# A minibinder on the helical face of a RelE/StbE toxin

The surface covered by this binder was mostly helical, with a hydrophobic patch, a rim of charged side chains and an arginine reaching in from a strand. It belongs to a type II toxin-antitoxin system mRNA interferase toxin of the RelE/StbE family, from the Microgenomates group.

Target sequence: MIRIKRAGEFDQLLDVIAKNDLEMFDLVNAKIKLFKKNPNDTRLDNHPLKRRMRGKWAFSITEDIRIVYIWQGEKRVRFLNIGPHSKVYSRAD

Starting binder, 86 residues: MSAAERAALADKLAKKYEKQPMPRTLMRVAAELMLSLGFSEEEIEAILETIAKSKTEEEKYAKLRPLILTLQEMRKKRLSSSSSSQ

This is the structural model for those sequences.
């Protein structure tokens, strides 16, 4: 029931994944389907982010790979970024 | 055709044949690979149309995954051959 919008940066990063690692692409797709069904599914480790990422949320594709997103309404999200923990949780200075 | 022109045409073709974002991503990748390998637009559209007629998203992936892997291998062999002079 969750409606998903996707930032251009997310789409570009997803294209890179699809070109280089079809197994990872399949896992991303599976995790997005779980998220749409139930964002609170424990396999996702969905949680709000803190400090400089406050206001954003993340859920896990793998132990290292995350999708970062924001809520834009009651049942609407915008996927912003996807990638390794170190790249998506940057401490922007 | 430049890499930018291939990317733009691949995006146009994928959007023509698939409305769902995830399988469309794979169609875009497949189309871009086919363009880089010299497939004509007509050949690419015929292939994408066949995939688009699949009844489920899972059937689309079952067709797109092996297609992409095959195209990637063909591209790898072409790049290897064109760069070798020995």
């Amino acid at each position: 029931m969750i409606r998903i919008k996707r930032a251009g940066e997310f789409d570009q990063l997803l294209d890179v994944i699809a070109k280089n690692d079809l197994e990872m692409f399949d896992l991303v797709n599976a995790k997005i389907k779980l998220f749409k069904k139930n964002p609170n599914d424990t396999r996702l480790d969905n949680h709000p982010l803190k400090r400089r990422m406050r206001g954003k949320w993340a859920f896990s594709i793998t132990e290292d790979i995350r999708i970062v997103y924001i809520w834009q309404g009651e049942k609407r999200v915008r996927f912003l970024n996807i990638g390794p923990h170190s790249k998506v949780y940057s401490r922007a200075d | 055709m430049s890499a930018a022109e291939r990317a733009a045409l691949a995006d146009k073709l994928a959007k023509k044949y698939e409305k769902q974002p995830m399988p469309r991503t794979l169609m875009r990748v497949a189309a871009e690979l086919m363009l880089s390998l010299g497939f004509s637009e007509e050949e690419i559209e015929a292939i994408l149309e066949t995939i688009a007629k699949s009844k489920t998203e899972e059937e689309k992936y079952a067709k797109l995954r092996p297609l992409i892997l095959t195209l990637q291998e063909m591209r790898k062999k072409r790049l290897s051959s064109s760069s070798s002079s020995q």

The binder's helix 2 lay across the target's Arg6, Leu14, Asp15, Lys19 and Phe25, while helix 4 covered the target's Leu22 and reached Asp26, Asn29 and Lys33. All structures and outcomes here were computed, and "better" refers to a predicted interface, never to a measured affinity.

## The patch around the target's Phe25

Trial 1, Leu26Val, ranked far worse than the starting design. The binder's Leu26 had packed against the target's Phe25, whereas the valine variant could not be placed with confidence. Valine is shorter and less suited to a helix, so it may have failed to reach the ring.

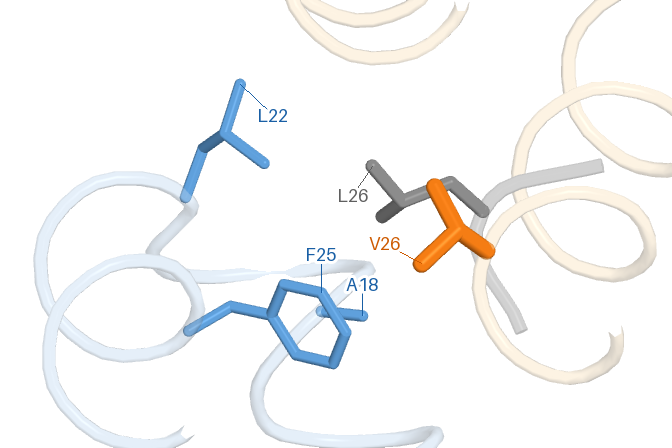
Leu26Val near the target's Ala18, Leu22 and Phe25, with the old side chain in gray, the new one in orange and target residues in blue. The close-ups each come from a single predicted structure, whose polar contacts are dashed; only those that persist from model to model count as bonds in the text.

Trial 2, Leu26Glu, was predicted to destabilize the complex greatly, and it too gave no reliable pose. Glutamate has the length, but burying its charge against the target's Phe25 would be costly. Together, the two variants suggested that this position needed both reach and hydrophobicity, and leucine stayed.

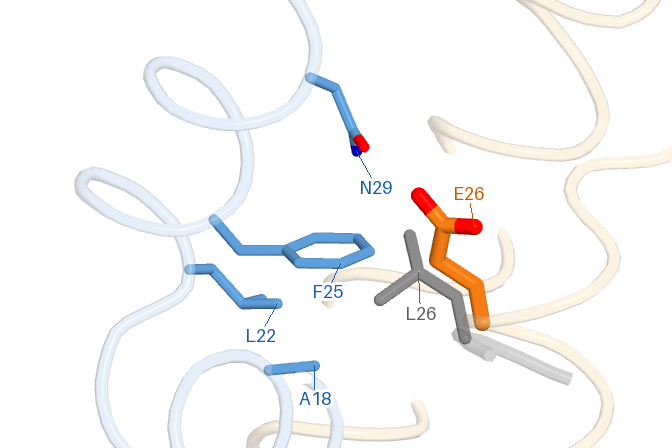
Leu26Glu beside the target's Ala18, Leu22, Phe25 and Asn29.

## Along helix 4

In trial 3, Gln72Arg, predicted affinity increased. Like the glutamine, the binder's new arginine hydrogen-bonded to the backbone of the target's Lys19. Across the interface, the target's Arg6 gained hydrogen bonds to the binder's Thr25 and Pro21 backbone, though it also came near the like charge of binder Arg28. A longer hydrogen-bond donor may have let the binder settle differently. This became the best design so far.

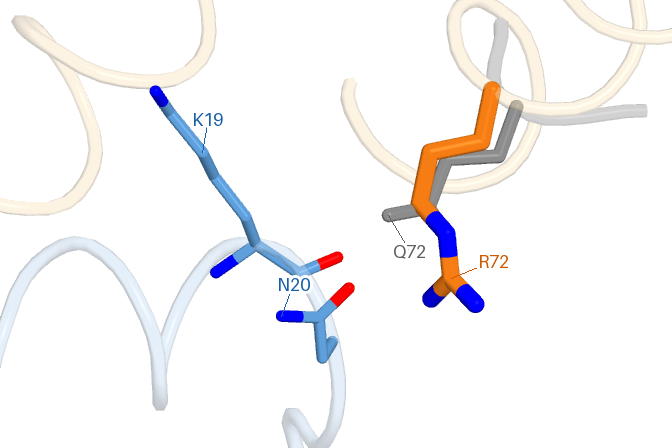
Gln72Arg with the target's Lys19 and Asn20.

With Arg78Phe in trial 4, the modelled interaction became much weaker. Neither side chain made steady contact with the target. The binder's Val29 gained packing on the target's Ala18, but both hydrogen bonds to the target's Arg6 disappeared. The contacts did not explain how this edit acted at a distance, and it was dropped.

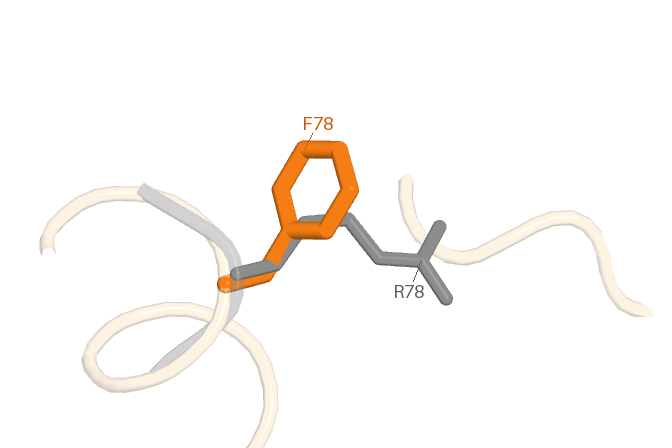
Arg78Phe, with the old binder laid onto the new pose and no target residue close enough to draw.

Trial 5, Tyr61Met, ranked worse than the best design so far. The binder's tyrosine had packed on and hydrogen-bonded to the target's Asn29; methionine, with no ring or hydroxyl, packed on Phe25 instead. Binder Thr25 and Val29 picked up packing, but Met22 left the target's Ile32 and the hydrogen bonds to Arg6 were lost. The ring may have helped position helix 2, and it was retained.

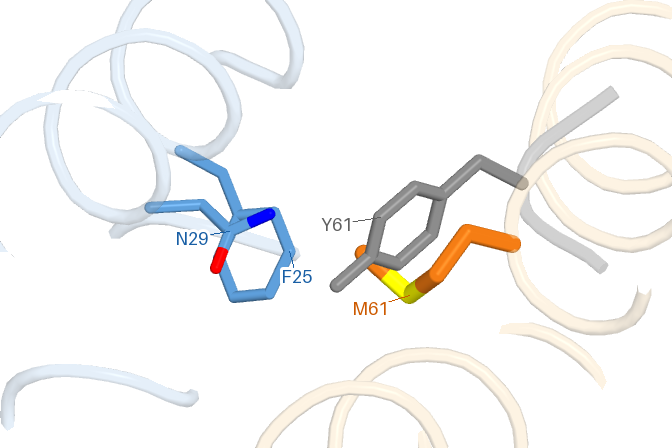
Tyr61Met next to the target's Phe25 and Asn29.

## The middle of helix 2 and the binder's tail

Predicted affinity fell sharply in trial 6, Thr25Ser. The binder's threonine had hydrogen-bonded to the target's Arg6 while packing on Leu14 and Phe25, and the serine variant had no dependable pose. Serine keeps the hydroxyl but lacks the methyl group, which pointed to nonpolar packing as the missing ingredient. Threonine stayed.

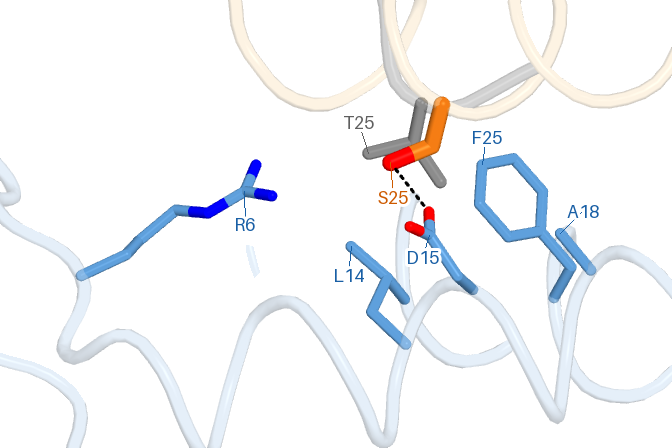
Thr25Ser among the target's Arg6, Leu14, Asp15, Ala18 and Phe25.

Trial 7, Ser81Ala, left the ranking essentially unchanged. This position, in the serine-rich end of the binder's helix 4, had no lasting target contact with either side chain. The edit was not kept.

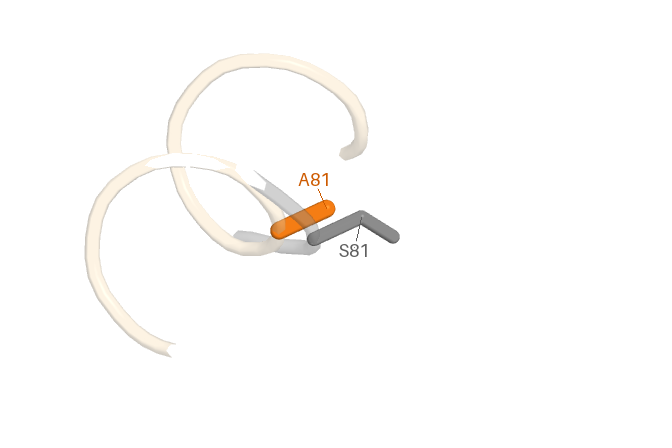
Ser81Ala, with no target residue near enough to be shown.

## The charged rim

Trial 8, Glu57Asp, was predicted to destabilize the complex substantially. The binder's glutamate had formed a salt bridge with the target's Lys33. Aspartate, with the same charge but one methylene fewer, made no steady contact, probably for lack of reach. The hydrogen bonds from binder Pro21 to target Arg6 and from binder Arg72 to target Lys19 also went, so the change extended beyond one ion pair. Glutamate was retained.

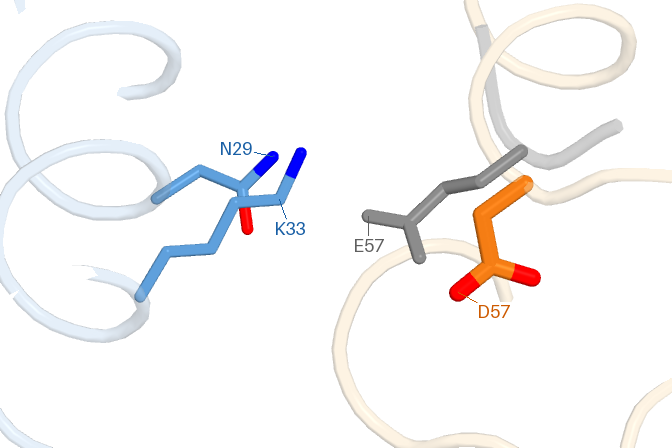
Glu57Asp with the target's Asn29 and Lys33.

Arg28Gln, in trial 9, made the modelled interaction far weaker. The binder's arginine had formed a salt bridge with the target's Asp15, which neutral glutamine only grazed, and binder Pro21 lost its hydrogen bond to the target's Arg6. The salt bridge was apparently worth more than any repulsion between the two arginines, and Arg28 stayed.

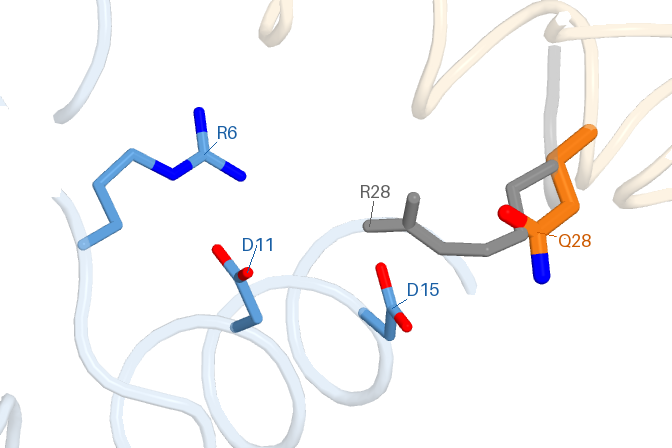
Arg28Gln facing the target's Arg6, Asp11 and Asp15.

Trial 10, Glu32His, was predicted to stabilize the complex. The binder's glutamate had formed a salt bridge with the target's Lys19, whereas histidine hardly met it. Binder Arg28 and Val29 gained packing on the target's Asp15, Tyr61 lost packing on Asn29, and binder Arg75 approached the like-charged Lys19. Closer seating of helix 2 may have outweighed the lost ion pair, although these mixed changes gave no clear explanation. The best design so far now carried Gln72Arg/Glu32His.

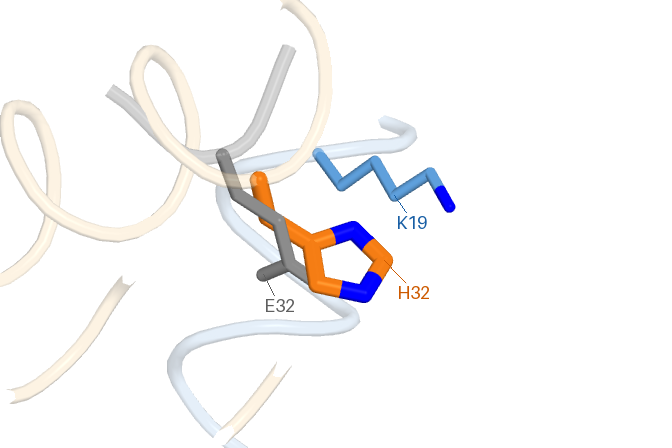
Glu32His beside the target's Lys19.

## Helix 1 and the face of helix 2

Trial 11, Ala7Ser, ranked about level with the best design so far. In the binder's helix 1, neither alanine nor serine steadily touched the target, so the added hydroxyl had no partner there. Alanine remained.

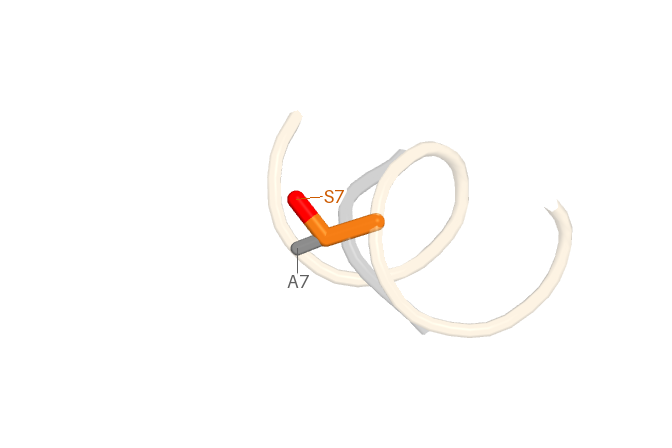
Ala7Ser, with no target residue within drawing distance.

Trial 12, Arg28Ser, brought a large decrease in predicted affinity. By then the binder's arginine both packed on and formed a salt bridge with the target's Asp15, and with serine the binder's placement became uncertain. As with glutamine, the lost positive charge was a likely cause, here compounded by lost length. The edit was discarded.

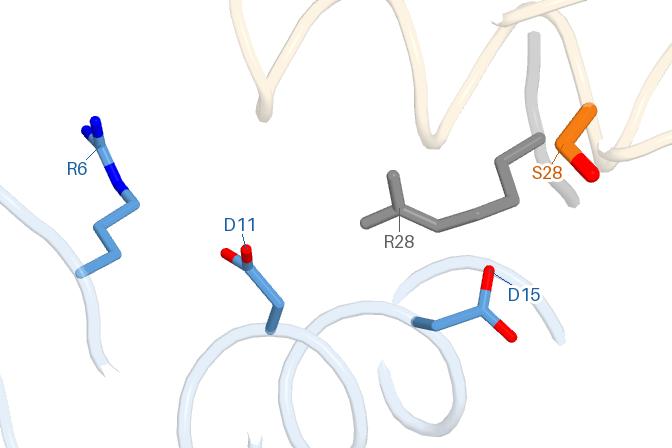
Arg28Ser near the target's Arg6, Asp11 and Asp15.

Trial 13 repeated Thr25Ser, now alongside His32, and it ranked far worse. Threonine had still bridged the target's Arg6, Leu14 and Phe25, and serine again yielded no trustworthy pose. The methyl group seemed to matter in both backgrounds, so Thr25 was kept.

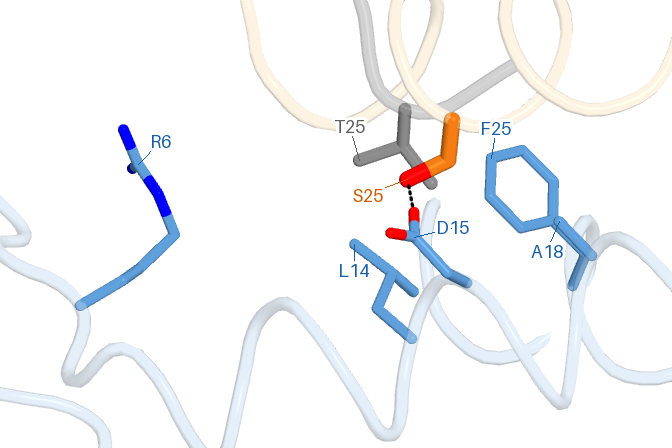
Thr25Ser in the His32 background, with the target's Arg6, Leu14, Asp15, Ala18 and Phe25.

## The far end of helix 4

Ser82Gly, in trial 14, made no appreciable difference to predicted affinity. Neither residue held a contact with the target. The binder's Arg28 lost its packing on the target's Asp15 but kept the salt bridge, suggesting that the packing was the lesser part of that contact. The edit was not carried forward.

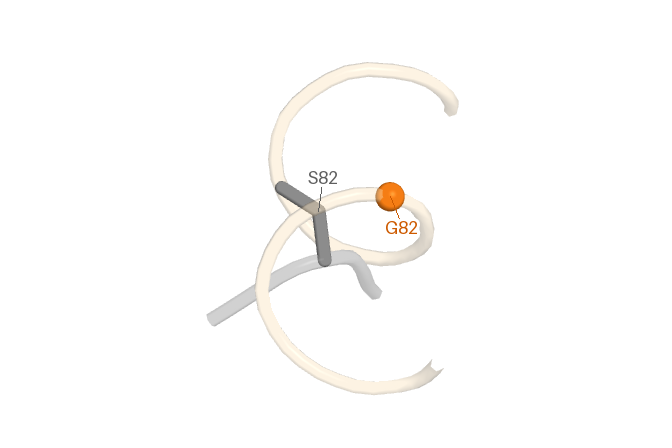
Ser82Gly, with no target residue close enough to appear.

The modelled interaction weakened greatly in trial 15, Arg72Leu. The binder's arginine had hydrogen-bonded to the backbone of the target's Lys19 and packed on Asn20; leucine merely brushed Lys19, although binder Tyr61 regained packing on the target's Asn29. Glutamine and arginine can both donate a side-chain hydrogen bond and leucine cannot, which probably explained the drop. Arg72 stayed.

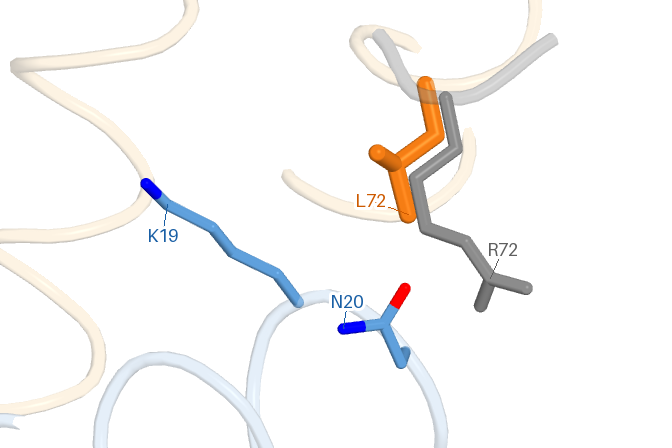
Arg72Leu with the target's Lys19 and Asn20.

## Around the target's Leu22, Phe25 and Asn29

Trial 16, Met22Thr, ranked far below the best design so far. The binder's methionine had packed against four target residues, Leu14, Phe25, Asn29 and Ile32, and the threonine variant could not be positioned reliably. A short, polar, branched side chain was probably unable to fill the space that flexible methionine occupied. Met22 was retained.

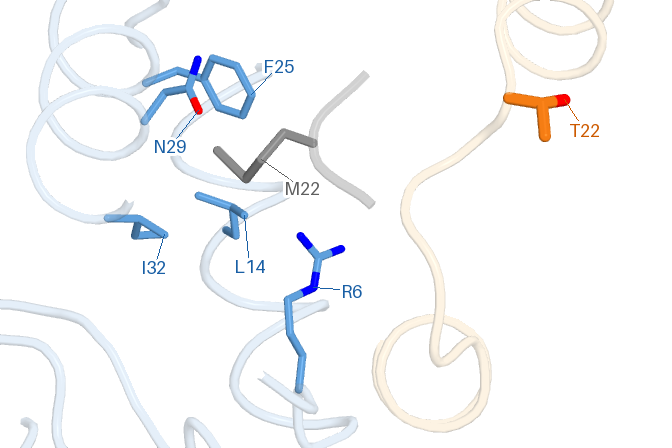
Met22Thr, with the variant laid onto the earlier design's pose, among the target's Arg6, Leu14, Phe25, Asn29 and Ile32.

In trial 17, Arg65Ala, predicted affinity decreased steeply. The binder's arginine had packed on the target's Leu22 and formed a salt bridge with Asp26, and the alanine variant had no well-defined pose. Alanine removes both the long aliphatic chain and the charge, so their contributions could not be separated. The edit was set aside.

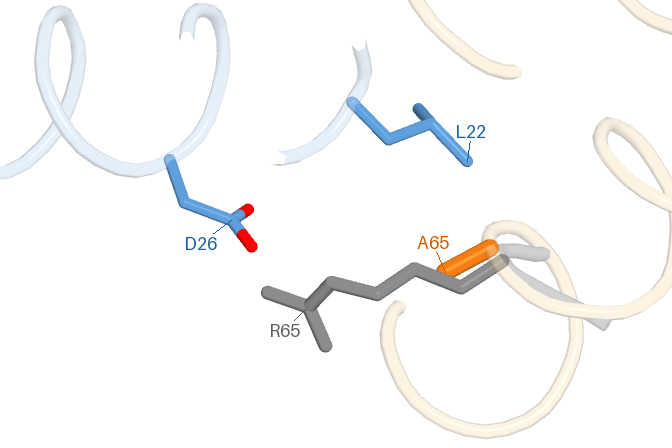
Arg65Ala, with the variant laid onto the earlier design's pose, beside the target's Leu22 and Asp26.

Trial 18, Tyr61Ala, was predicted to destabilize the complex severely. The binder's tyrosine by then only skimmed the target's Phe25 and Asn29, and alanine made no steady contact. Yet binder Met22 lost its packing on the target's Leu14 and Ile32, and Pro21 lost its hydrogen bond to Arg6. As the methionine variant had suggested, the ring may have braced helix 2, and it stayed.

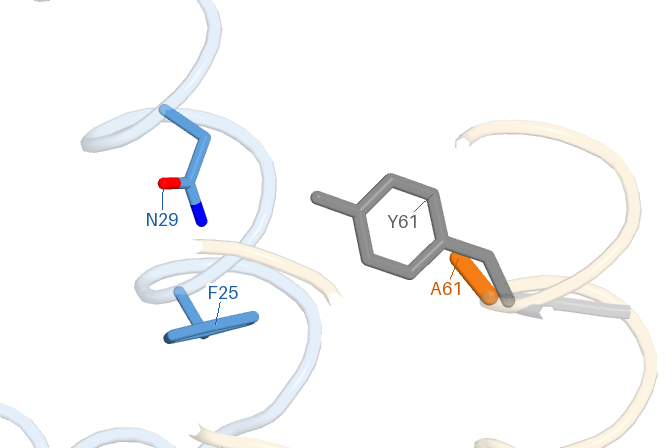
Tyr61Ala with the target's Phe25 and Asn29.

## The interface as a whole

The best design overall carried Gln72Arg/Glu32His. It ranked far better than the start, and its interface was predicted with confidence.

Final binder: MSAAERAALADKLAKKYEKQPMPRTLMRVAAHLMLSLGFSEEEIEAILETIAKSKTEEEKYAKLRPLILTLREMRKKRLSSSSSSQ

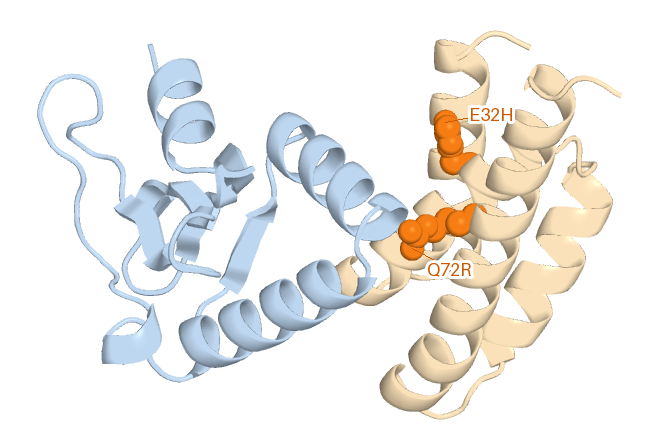
The final complex, with the target in pale blue, the binder in pale orange and the side chains changed by Gln72Arg/Glu32His as orange spheres.

The predictions favored a well-filled core around the target's Phe25: long, nonpolar methionine at binder position 22, threonine with both its methyl and hydroxyl at 25, and leucine at 26. The binder's Pro21, Val29, Ile68 and Leu69 added packing but were never varied.

Around that core, they favored binder arginines at 28 and 65, opposite the target's Asp15 and Asp26, and at 72, reaching the backbone of Lys19. Histidine was preferred to glutamate at 32, despite the lost salt bridge. Tyr61, Glu57 and Arg78 were best left alone, even though none was a main contact in the final model, while small edits at 7, 81 and 82 made little difference.

The changes to avoid, according to these predictions, were shortening core side chains, placing a charge against the target's Phe25, neutralizing the arginines that faced its aspartates, and giving up the hydrogen-bond donor at binder position 72.